Q: The target is the core-binding (CB) domain-containing protein from Actinomycetes: MPLLDLTKITTGLSKTWTGYLGDWDRTLRSAGHPETTRYNYLLAATQLARYLEEYSPDPDADDAADDPCEVTKAHIEAFQAWMIETRSGATALNKHKGLQQFFNG

The starting minibinder is: SKSLKEKSEDLYDWSLNFAREVKKESKDPETRKASQEMINLLKKIASKGLSPKFAHAAILFGIVGFMFSPPKDAEKIIKAIAKAL

Here is the predicted structure of the unmutated complex.
Amino acid sequence: MPLLDLTKITTGLSKTWTGYLGDWDRTLRSAGHPETTRYNYLLAATQLARYLEEYSPDPDADDAADDPCEVTKAHIEAFQAWMIETRSGATALNKHKGLQQFFNG
Amino acid sequence: SKSLKEKSEDLYDWSLNFAREVKKESKDPETRKASQEMINLLKKIASKGLSPKFAHAAILFGIVGFMFSPPKDAEKIIKAIAKAL
Repeated sequence: MPLLDLTKITTGLSKTWTGYLGDWDRTLRSAGHPETTRYNYLLAATQLARYLEEYSPDPDADDAADDPCEVTKAHIEAFQAWMIETRSGATALNKHKGLQQFFNG
Repeated sequence: SKSLKEKSEDLYDWSLNFAREVKKESKDPETRKASQEMINLLKKIASKGLSPKFAHAAILFGIVGFMFSPPKDAEKIIKAIAKAL
């Protein structure tokens, strides 16, 4: 099974999100970037998209789950807070000591 | 509701401040390198005259890669986005 399976990684996302991620993957392939670099990039972006799909308010109040162009700084802040809370109850280190890479945890 | 331009400007300003603060506060050389590359990417986005949707996507995917990838991967991702502009 290839590391990057675009259909699998984008399962459950809106058509618009899936389209953007596919376009970015095609762009990176055309620029010669290897599968591992493209996978890591798309994984980070899809984790945000899945957060918005699962934990966003109703679509009438928040369109960001449907369209990357609707993502605001507030969505990024909320996702960051959610990641900190679910991975550890202990730390909000990014604001005080620089960025901690929680995905390595 | 805010326009795409306003959303992009807010995200740009937030992302730039975030990257600058991480660079200022971090003692990890790889984190500092990734922070500088994120700053460089944002300046390139601002200078390139990109379509509004493409500019927004570049800022978004740049900052997500910066914040939520290991520093070594973040630097590679950010450089790849910059080359694609």

Every structure and outcome here is a computed prediction, with nothing measured.

Does the binder swap p.Leu11Glu class as affinity-enhancing, affinity-reducing or neutral?

A: Strongly affinity-reducing, by prediction. Leu11, in the binder's first helix, rests against the target's Lys73. The mutant has no reliable modelled pose, so contacts cannot explain the loss. The starting design remains the baseline.

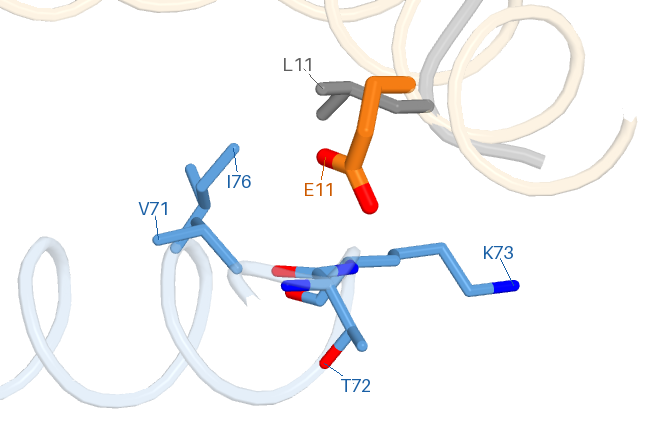
The p.Leu11Glu site, with the old side chain gray, the new one orange, and target Val71, Thr72, Lys73 and Ile76 blue. Only one of the repeated predictions is pictured each time, with dashes for its possible hydrogen bonds; some don't hold up in repeat predictions, and the text doesn't count them.

Q: How does p.Lys7Arg affect the thermodynamic favourability of binding?

A: It is predicted to be about unchanged, so lysine stays. Both side chains form a salt bridge with target Glu70 and touch Thr72. Arginine adds a hydrogen bond to the backbone of target Cys69, without evident benefit.

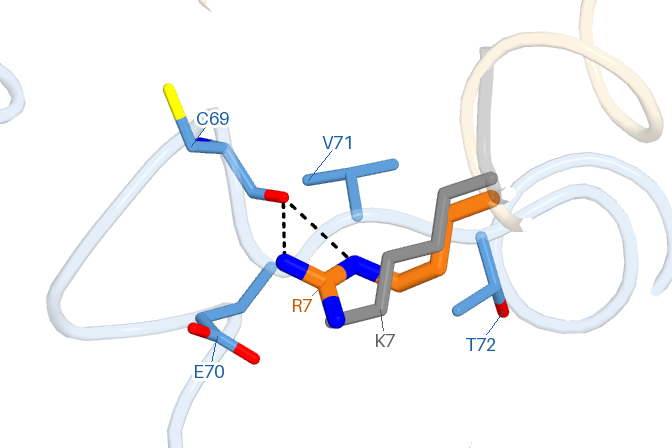
The p.Lys7Arg swap beside target Cys69, Glu70 and Thr72.

Q: Is binding stronger or weaker with p.Ala57Leu?

A: Stronger, in the prediction, and this mutant becomes the baseline. Ala57, in the binder's third helix, touches target Tyr20; leucine also reaches Pro68 and Cys69. It probably fills this nonpolar patch better, though the pose shifts too.

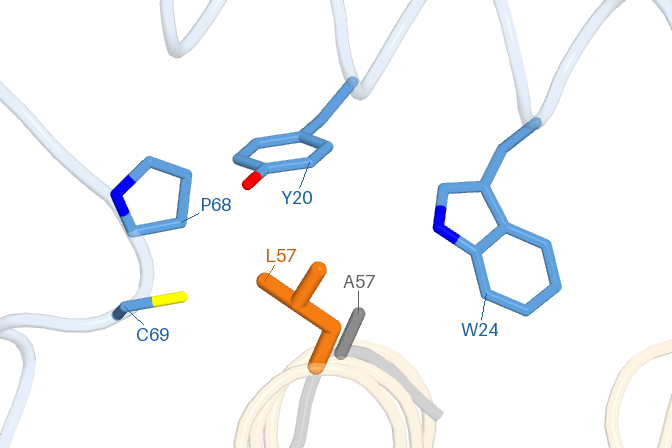
The p.Ala57Leu swap among target Tyr20, Trp24, Pro68 and Cys69.

Q: With p.Met67Tyr, does the binder hold onto the target any differently?

A: Yes, it is expected to lose hold, so methionine stays. From the third helix, it lies against target Ile76 and Gln80. Tyrosine hydrogen-bonds to Gln80 but loses Ile76, and the pose moves. A rigid ring may fit less well than a flexible chain.

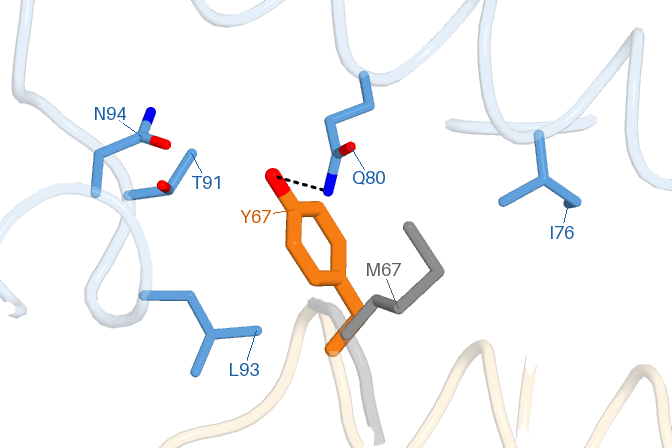
The p.Met67Tyr swap with target Ile76 and Gln80.

Q: What happens to affinity with p.Trp14Tyr?

A: Predicted affinity holds steady, and the baseline stands. Either ring at this first-helix position lies along target Lys73, Ile76 and Glu77, while the hydrogen bond moves from Glu77 to Gln80. Another aromatic side chain seems able to do the same job.

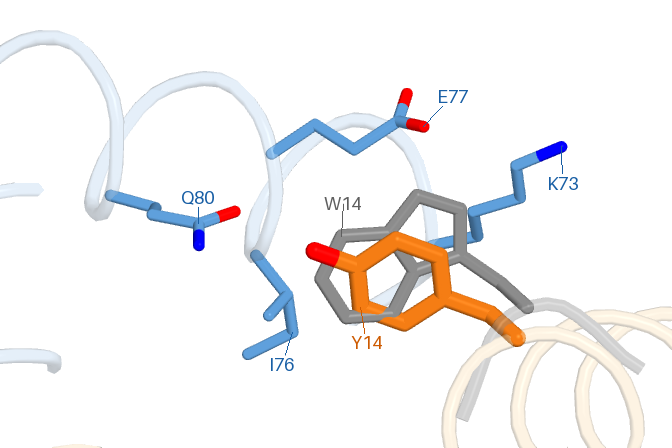
The p.Trp14Tyr swap against target Lys73, Ile76, Glu77 and Gln80.

Q: Is p.Lys83Ser affinity-enhancing, affinity-reducing or neutral?

A: Affinity-enhancing, as modelled, and it joins the baseline. Lys83, in the binder's fourth helix, has no lasting target contact, whereas serine hydrogen-bonds to target His33. That bond plausibly explains the gain, though binder Ala58 also comes against target Trp24.

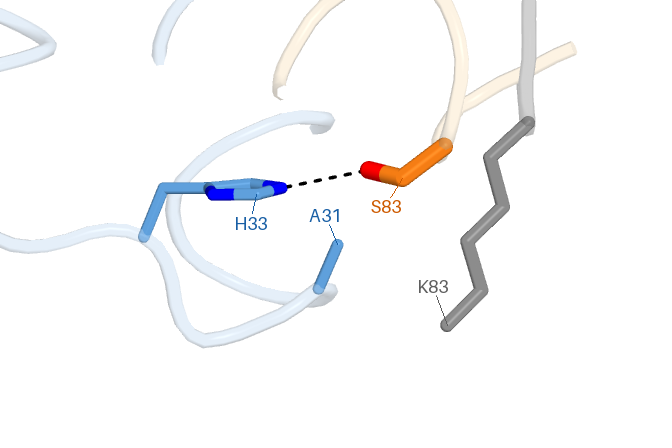
The p.Lys83Ser swap near target Ala31 and His33.

Q: What does p.Lys7Tyr do to the favourability of binding?

A: It goes down in the prediction, so the swap is dropped. Tyrosine still touches target Thr72 but gives up the salt bridge to Glu70. Since arginine is tolerated, positive charge appears to be what counts here.

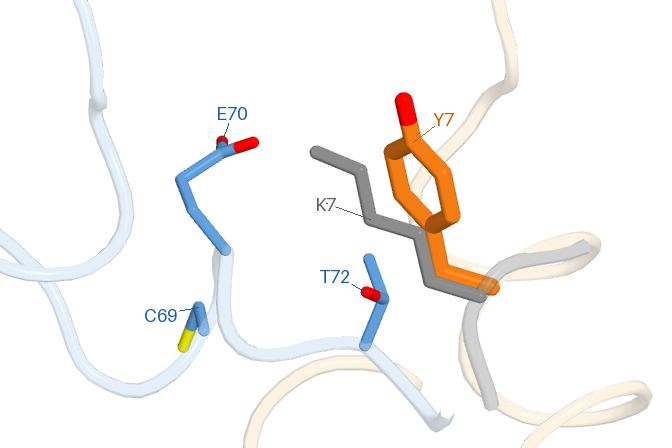
The p.Lys7Tyr swap beside target Cys69, Glu70 and Thr72.

Q: Which word fits binding with p.Leu60Glu, stronger or weaker?

A: Neither; it is computed to be about equal, and leucine stays. Leu60, in the binder's third helix, meets target Pro68 and Val71. Glutamate keeps those and adds Leu48, perhaps because its methylene groups stand in for leucine's nonpolar surface.

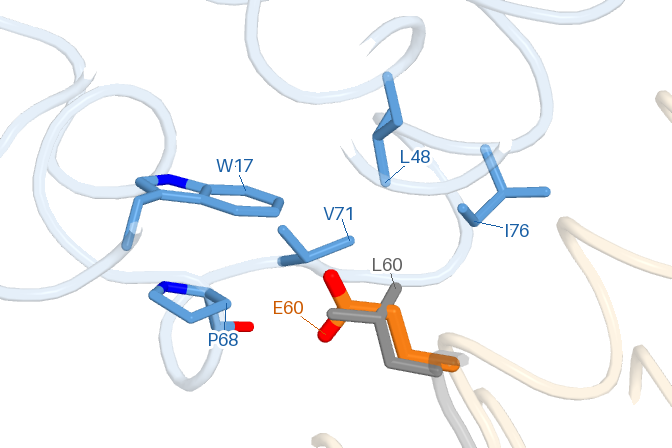
The p.Leu60Glu swap among target Leu48, Pro68 and Val71.

Q: Does p.Trp14Asp change the binder's hold?

A: Yes, the predicted hold loosens, so tryptophan stays. Aspartate makes a salt bridge with target Lys73, but the ring's contacts with Ile76, Glu77 and Gln80 vanish, hydrogen bond included. Together with the tyrosine mutant, this suggests that broad aromatic coverage is worth more here than a charge pair.

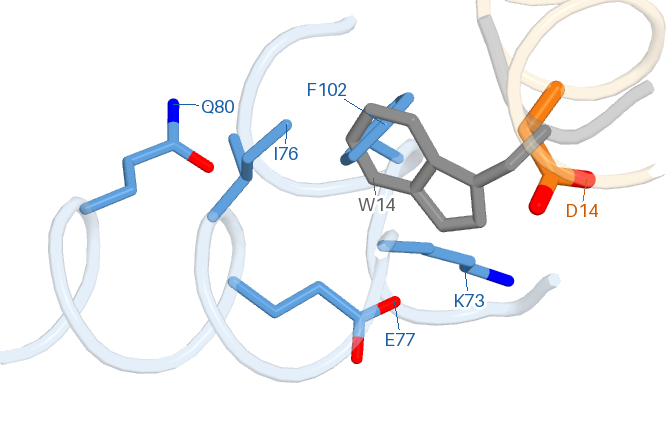
The p.Trp14Asp swap with target Lys73, Ile76, Glu77 and Gln80.

Q: Where does affinity go with p.Phe61His?

A: Modelled affinity falls, and the baseline is unchanged. Phe61, in the binder's third helix, nestles among target Leu21, Trp24, Tyr41 and Ala45. Histidine hydrogen-bonds to Tyr20, Trp24 and Tyr41 but leaves Leu21 and Ala45. Polar bonds apparently do not repay the lost hydrophobic contact.

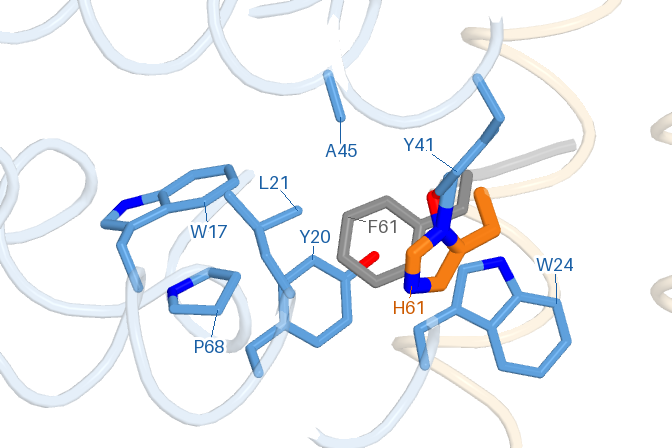
The p.Phe61His swap among target Tyr20, Leu21, Trp24, Tyr41 and Ala45.

Q: How would you classify p.His56Thr: enhancing, reducing or neutral?

A: It is predicted to reduce affinity sharply, so histidine stays. Both side chains touch target Cys69 from the third helix, but only histidine hydrogen-bonds to the backbone of Val71, in a target loop. Threonine is probably too short to reach it.

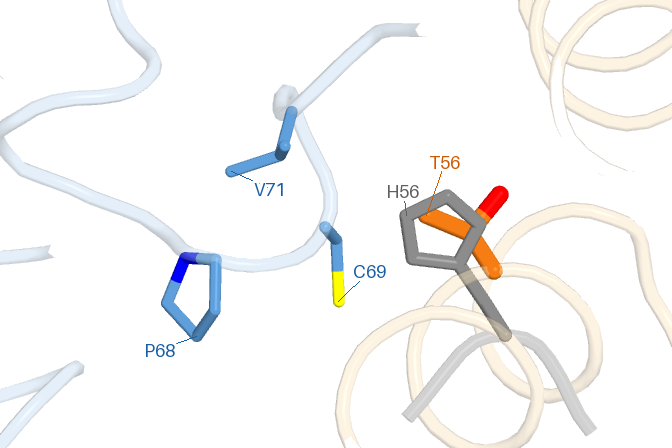
The p.His56Thr swap by target Pro68, Cys69 and Val71.

Q: How is the favourability of binding affected by p.Asp10Trp?

A: It is essentially unaffected in the model, and aspartate stays. Either residue touches target Lys73 from the first helix. Contacts appear elsewhere, including a hydrogen bond from binder His56 to the backbone of target Pro68, but bring no clear advantage.

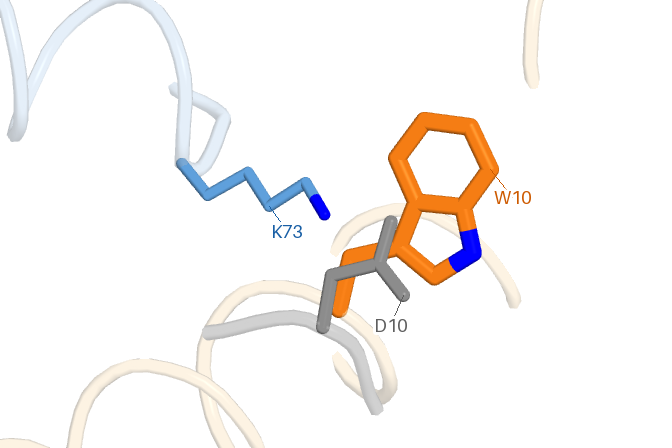
The p.Asp10Trp swap next to target Lys73.

Q: Stronger or weaker with p.Glu25Asp?

A: Neither; expected binding is about equal, and the baseline stands. This shortens an acidic side chain in the first helix, and neither version keeps in contact with the target.

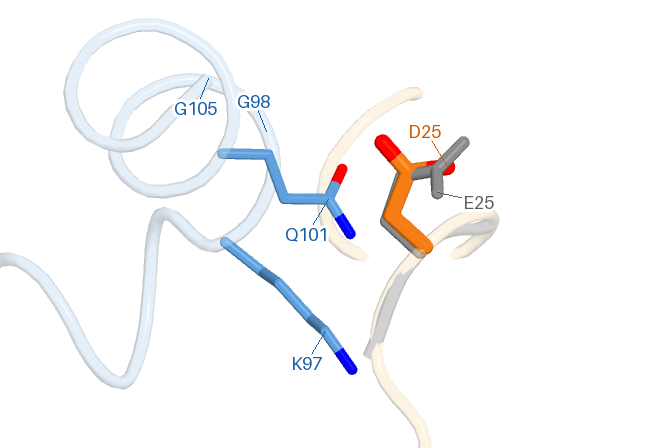
The p.Glu25Asp swap with target Lys97, Gly98 and Gln101.

Q: Does the p.Phe18Gln mutant hold on any differently?

A: Not really; its predicted hold is much as before, and phenylalanine stays. In the baseline, this first-helix ring only grazes target Gln80 and Phe103, and glutamine just brushes Phe102. There may be little to lose.

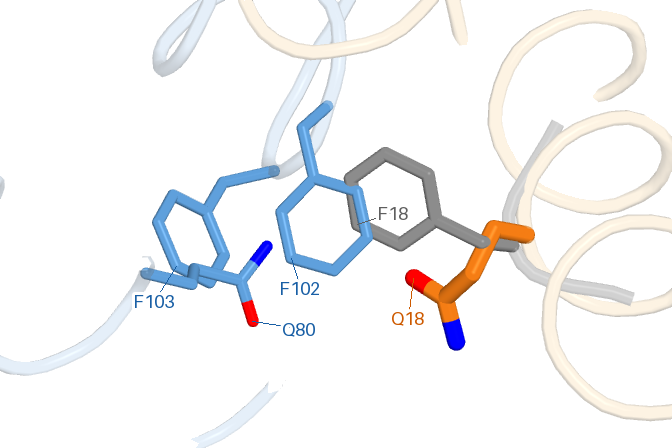
The p.Phe18Gln swap near target Gln80, Phe102 and Phe103.

Q: What happens to affinity when p.Ala58Leu is introduced?

A: Computed affinity holds steady, so alanine stays. Both residues meet target Trp24 from the third helix. Changes elsewhere may cancel out: binder Asp73 gains a hydrogen bond to target Thr37, for example, while binder Phe54 parts from target Trp24.

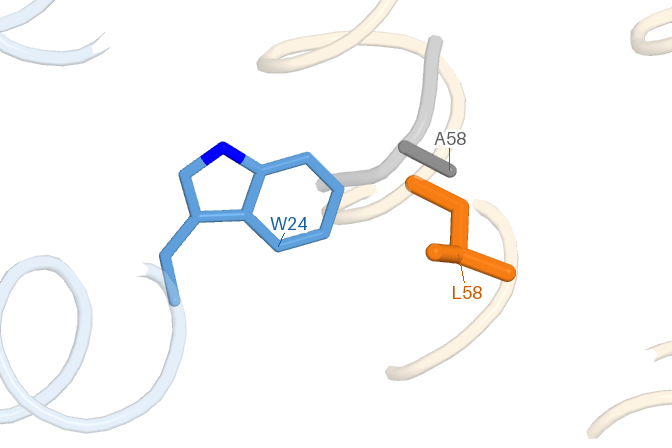
The p.Ala58Leu swap against target Trp24.

Q: Does p.Thr31Met enhance affinity, reduce it or leave it alone?

A: It is neutral by prediction and is not kept. Thr31, in the binder's second helix, skims target Gln101 and Phe102, and methionine finds no stable partner. The position seems peripheral.

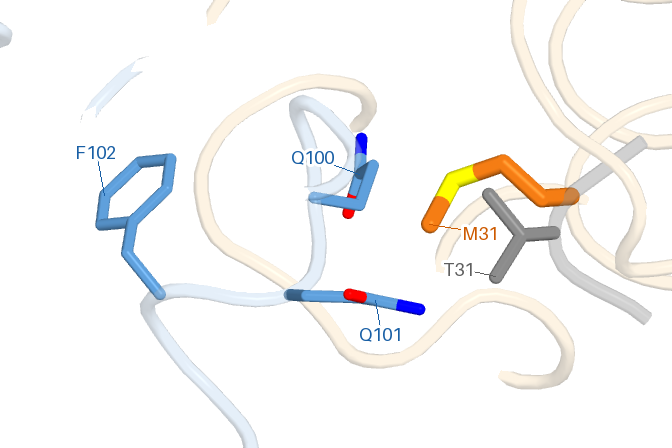
The p.Thr31Met swap with target Gln100, Gln101 and Phe102.

Q: How does the favourability of binding respond to p.Ala84Leu?

A: It is predicted to go up, making this mutant the baseline. Ala84, in the binder's fourth helix, scarcely reaches target Thr27 and Leu28. Leucine settles against both and against Trp24, probably burying more of that target helix's nonpolar face.

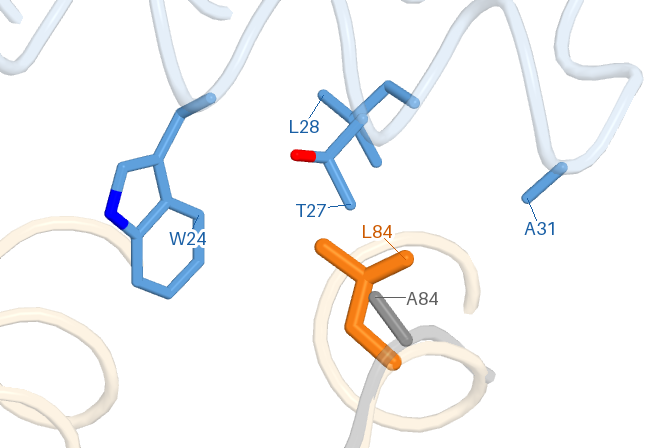
The p.Ala84Leu swap beside target Trp24, Thr27 and Leu28.

Q: Is binding stronger or weaker with p.Leu84Lys?

A: Weaker, as modelled, so leucine stays. Lysine still touches target Trp24 and Thr27, and hydrogen-bonds to the latter, but loses Leu28. As alanine also does less well, the site seems to favor nonpolar bulk.

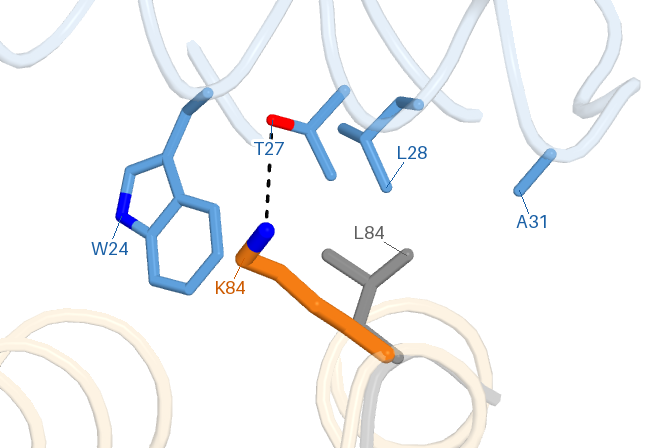
The p.Leu84Lys swap beside target Trp24, Thr27 and Leu28.

Q: Does p.Leu60Phe alter the hold on the target?

A: Yes, the binder is predicted to lose much of its hold, and the swap is dropped. Phenylalanine keeps leucine's contacts with target Leu48, Pro68 and Val71 and adds Trp17. However, binder Leu11, Trp14 and Phe54 part from target Ile76, Gln80 and Trp24, respectively. Since glutamate is tolerated, the ring's bulk may be unsettling the wider fit.

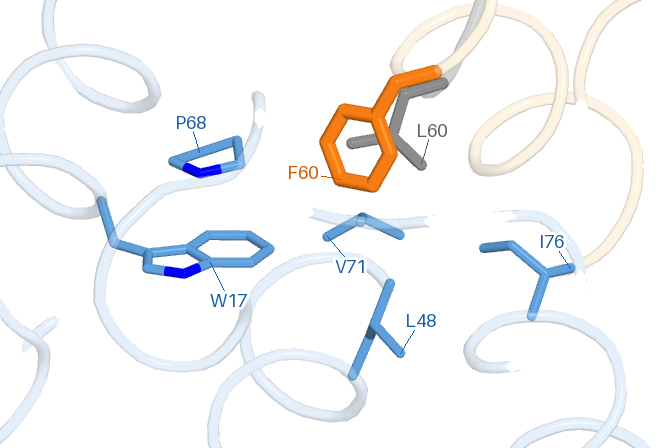
The p.Leu60Phe swap among target Trp17, Leu48, Pro68 and Val71.

Q: Which design ranks best overall?

A: The p.Ala57Leu+p.Lys83Ser+p.Ala84Leu mutant, predicted to bind far better than the start, with a confidently modelled interface: SKSLKEKSEDLYDWSLNFAREVKKESKDPETRKASQEMINLLKKIASKGLSPKFAHLAILFGIVGFMFSPPKDAEKIIKAIASLL

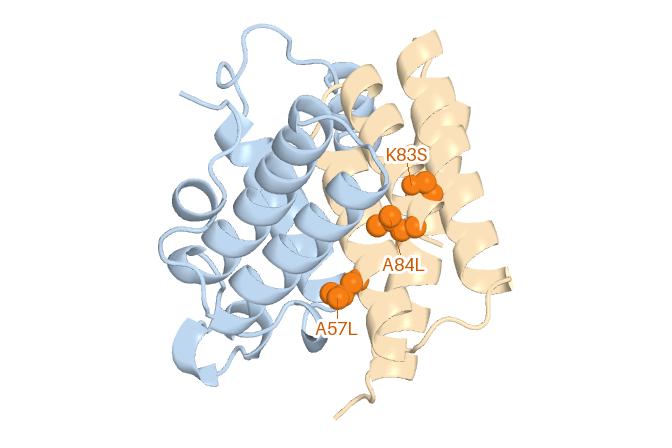
The whole final complex, with the target pale blue, the binder pale orange and the side chains of p.Ala57Leu+p.Lys83Ser+p.Ala84Leu as orange spheres.

Q: What does this target want from a binder?

A: The predictions favor a hydrophobic core, with binder Leu57, Phe61 and Leu84 around target Trp24, and Met67 and Leu11 against target Ile76. They also favor an aromatic ring at binder position 14, a positive charge at 7 facing target Glu70, histidine at 56 for the backbone of target Val71, and serine at 83 for target His33.

On the binder, they argue against glutamate at 11, a bulky ring at 60 and threonine at 56 above all, and also against tyrosine at 7 or 67, aspartate at 14, histidine at 61 and lysine at 84. At 14, 61, 67 and 84, a new polar bond appears to be a poor trade for lost nonpolar contact.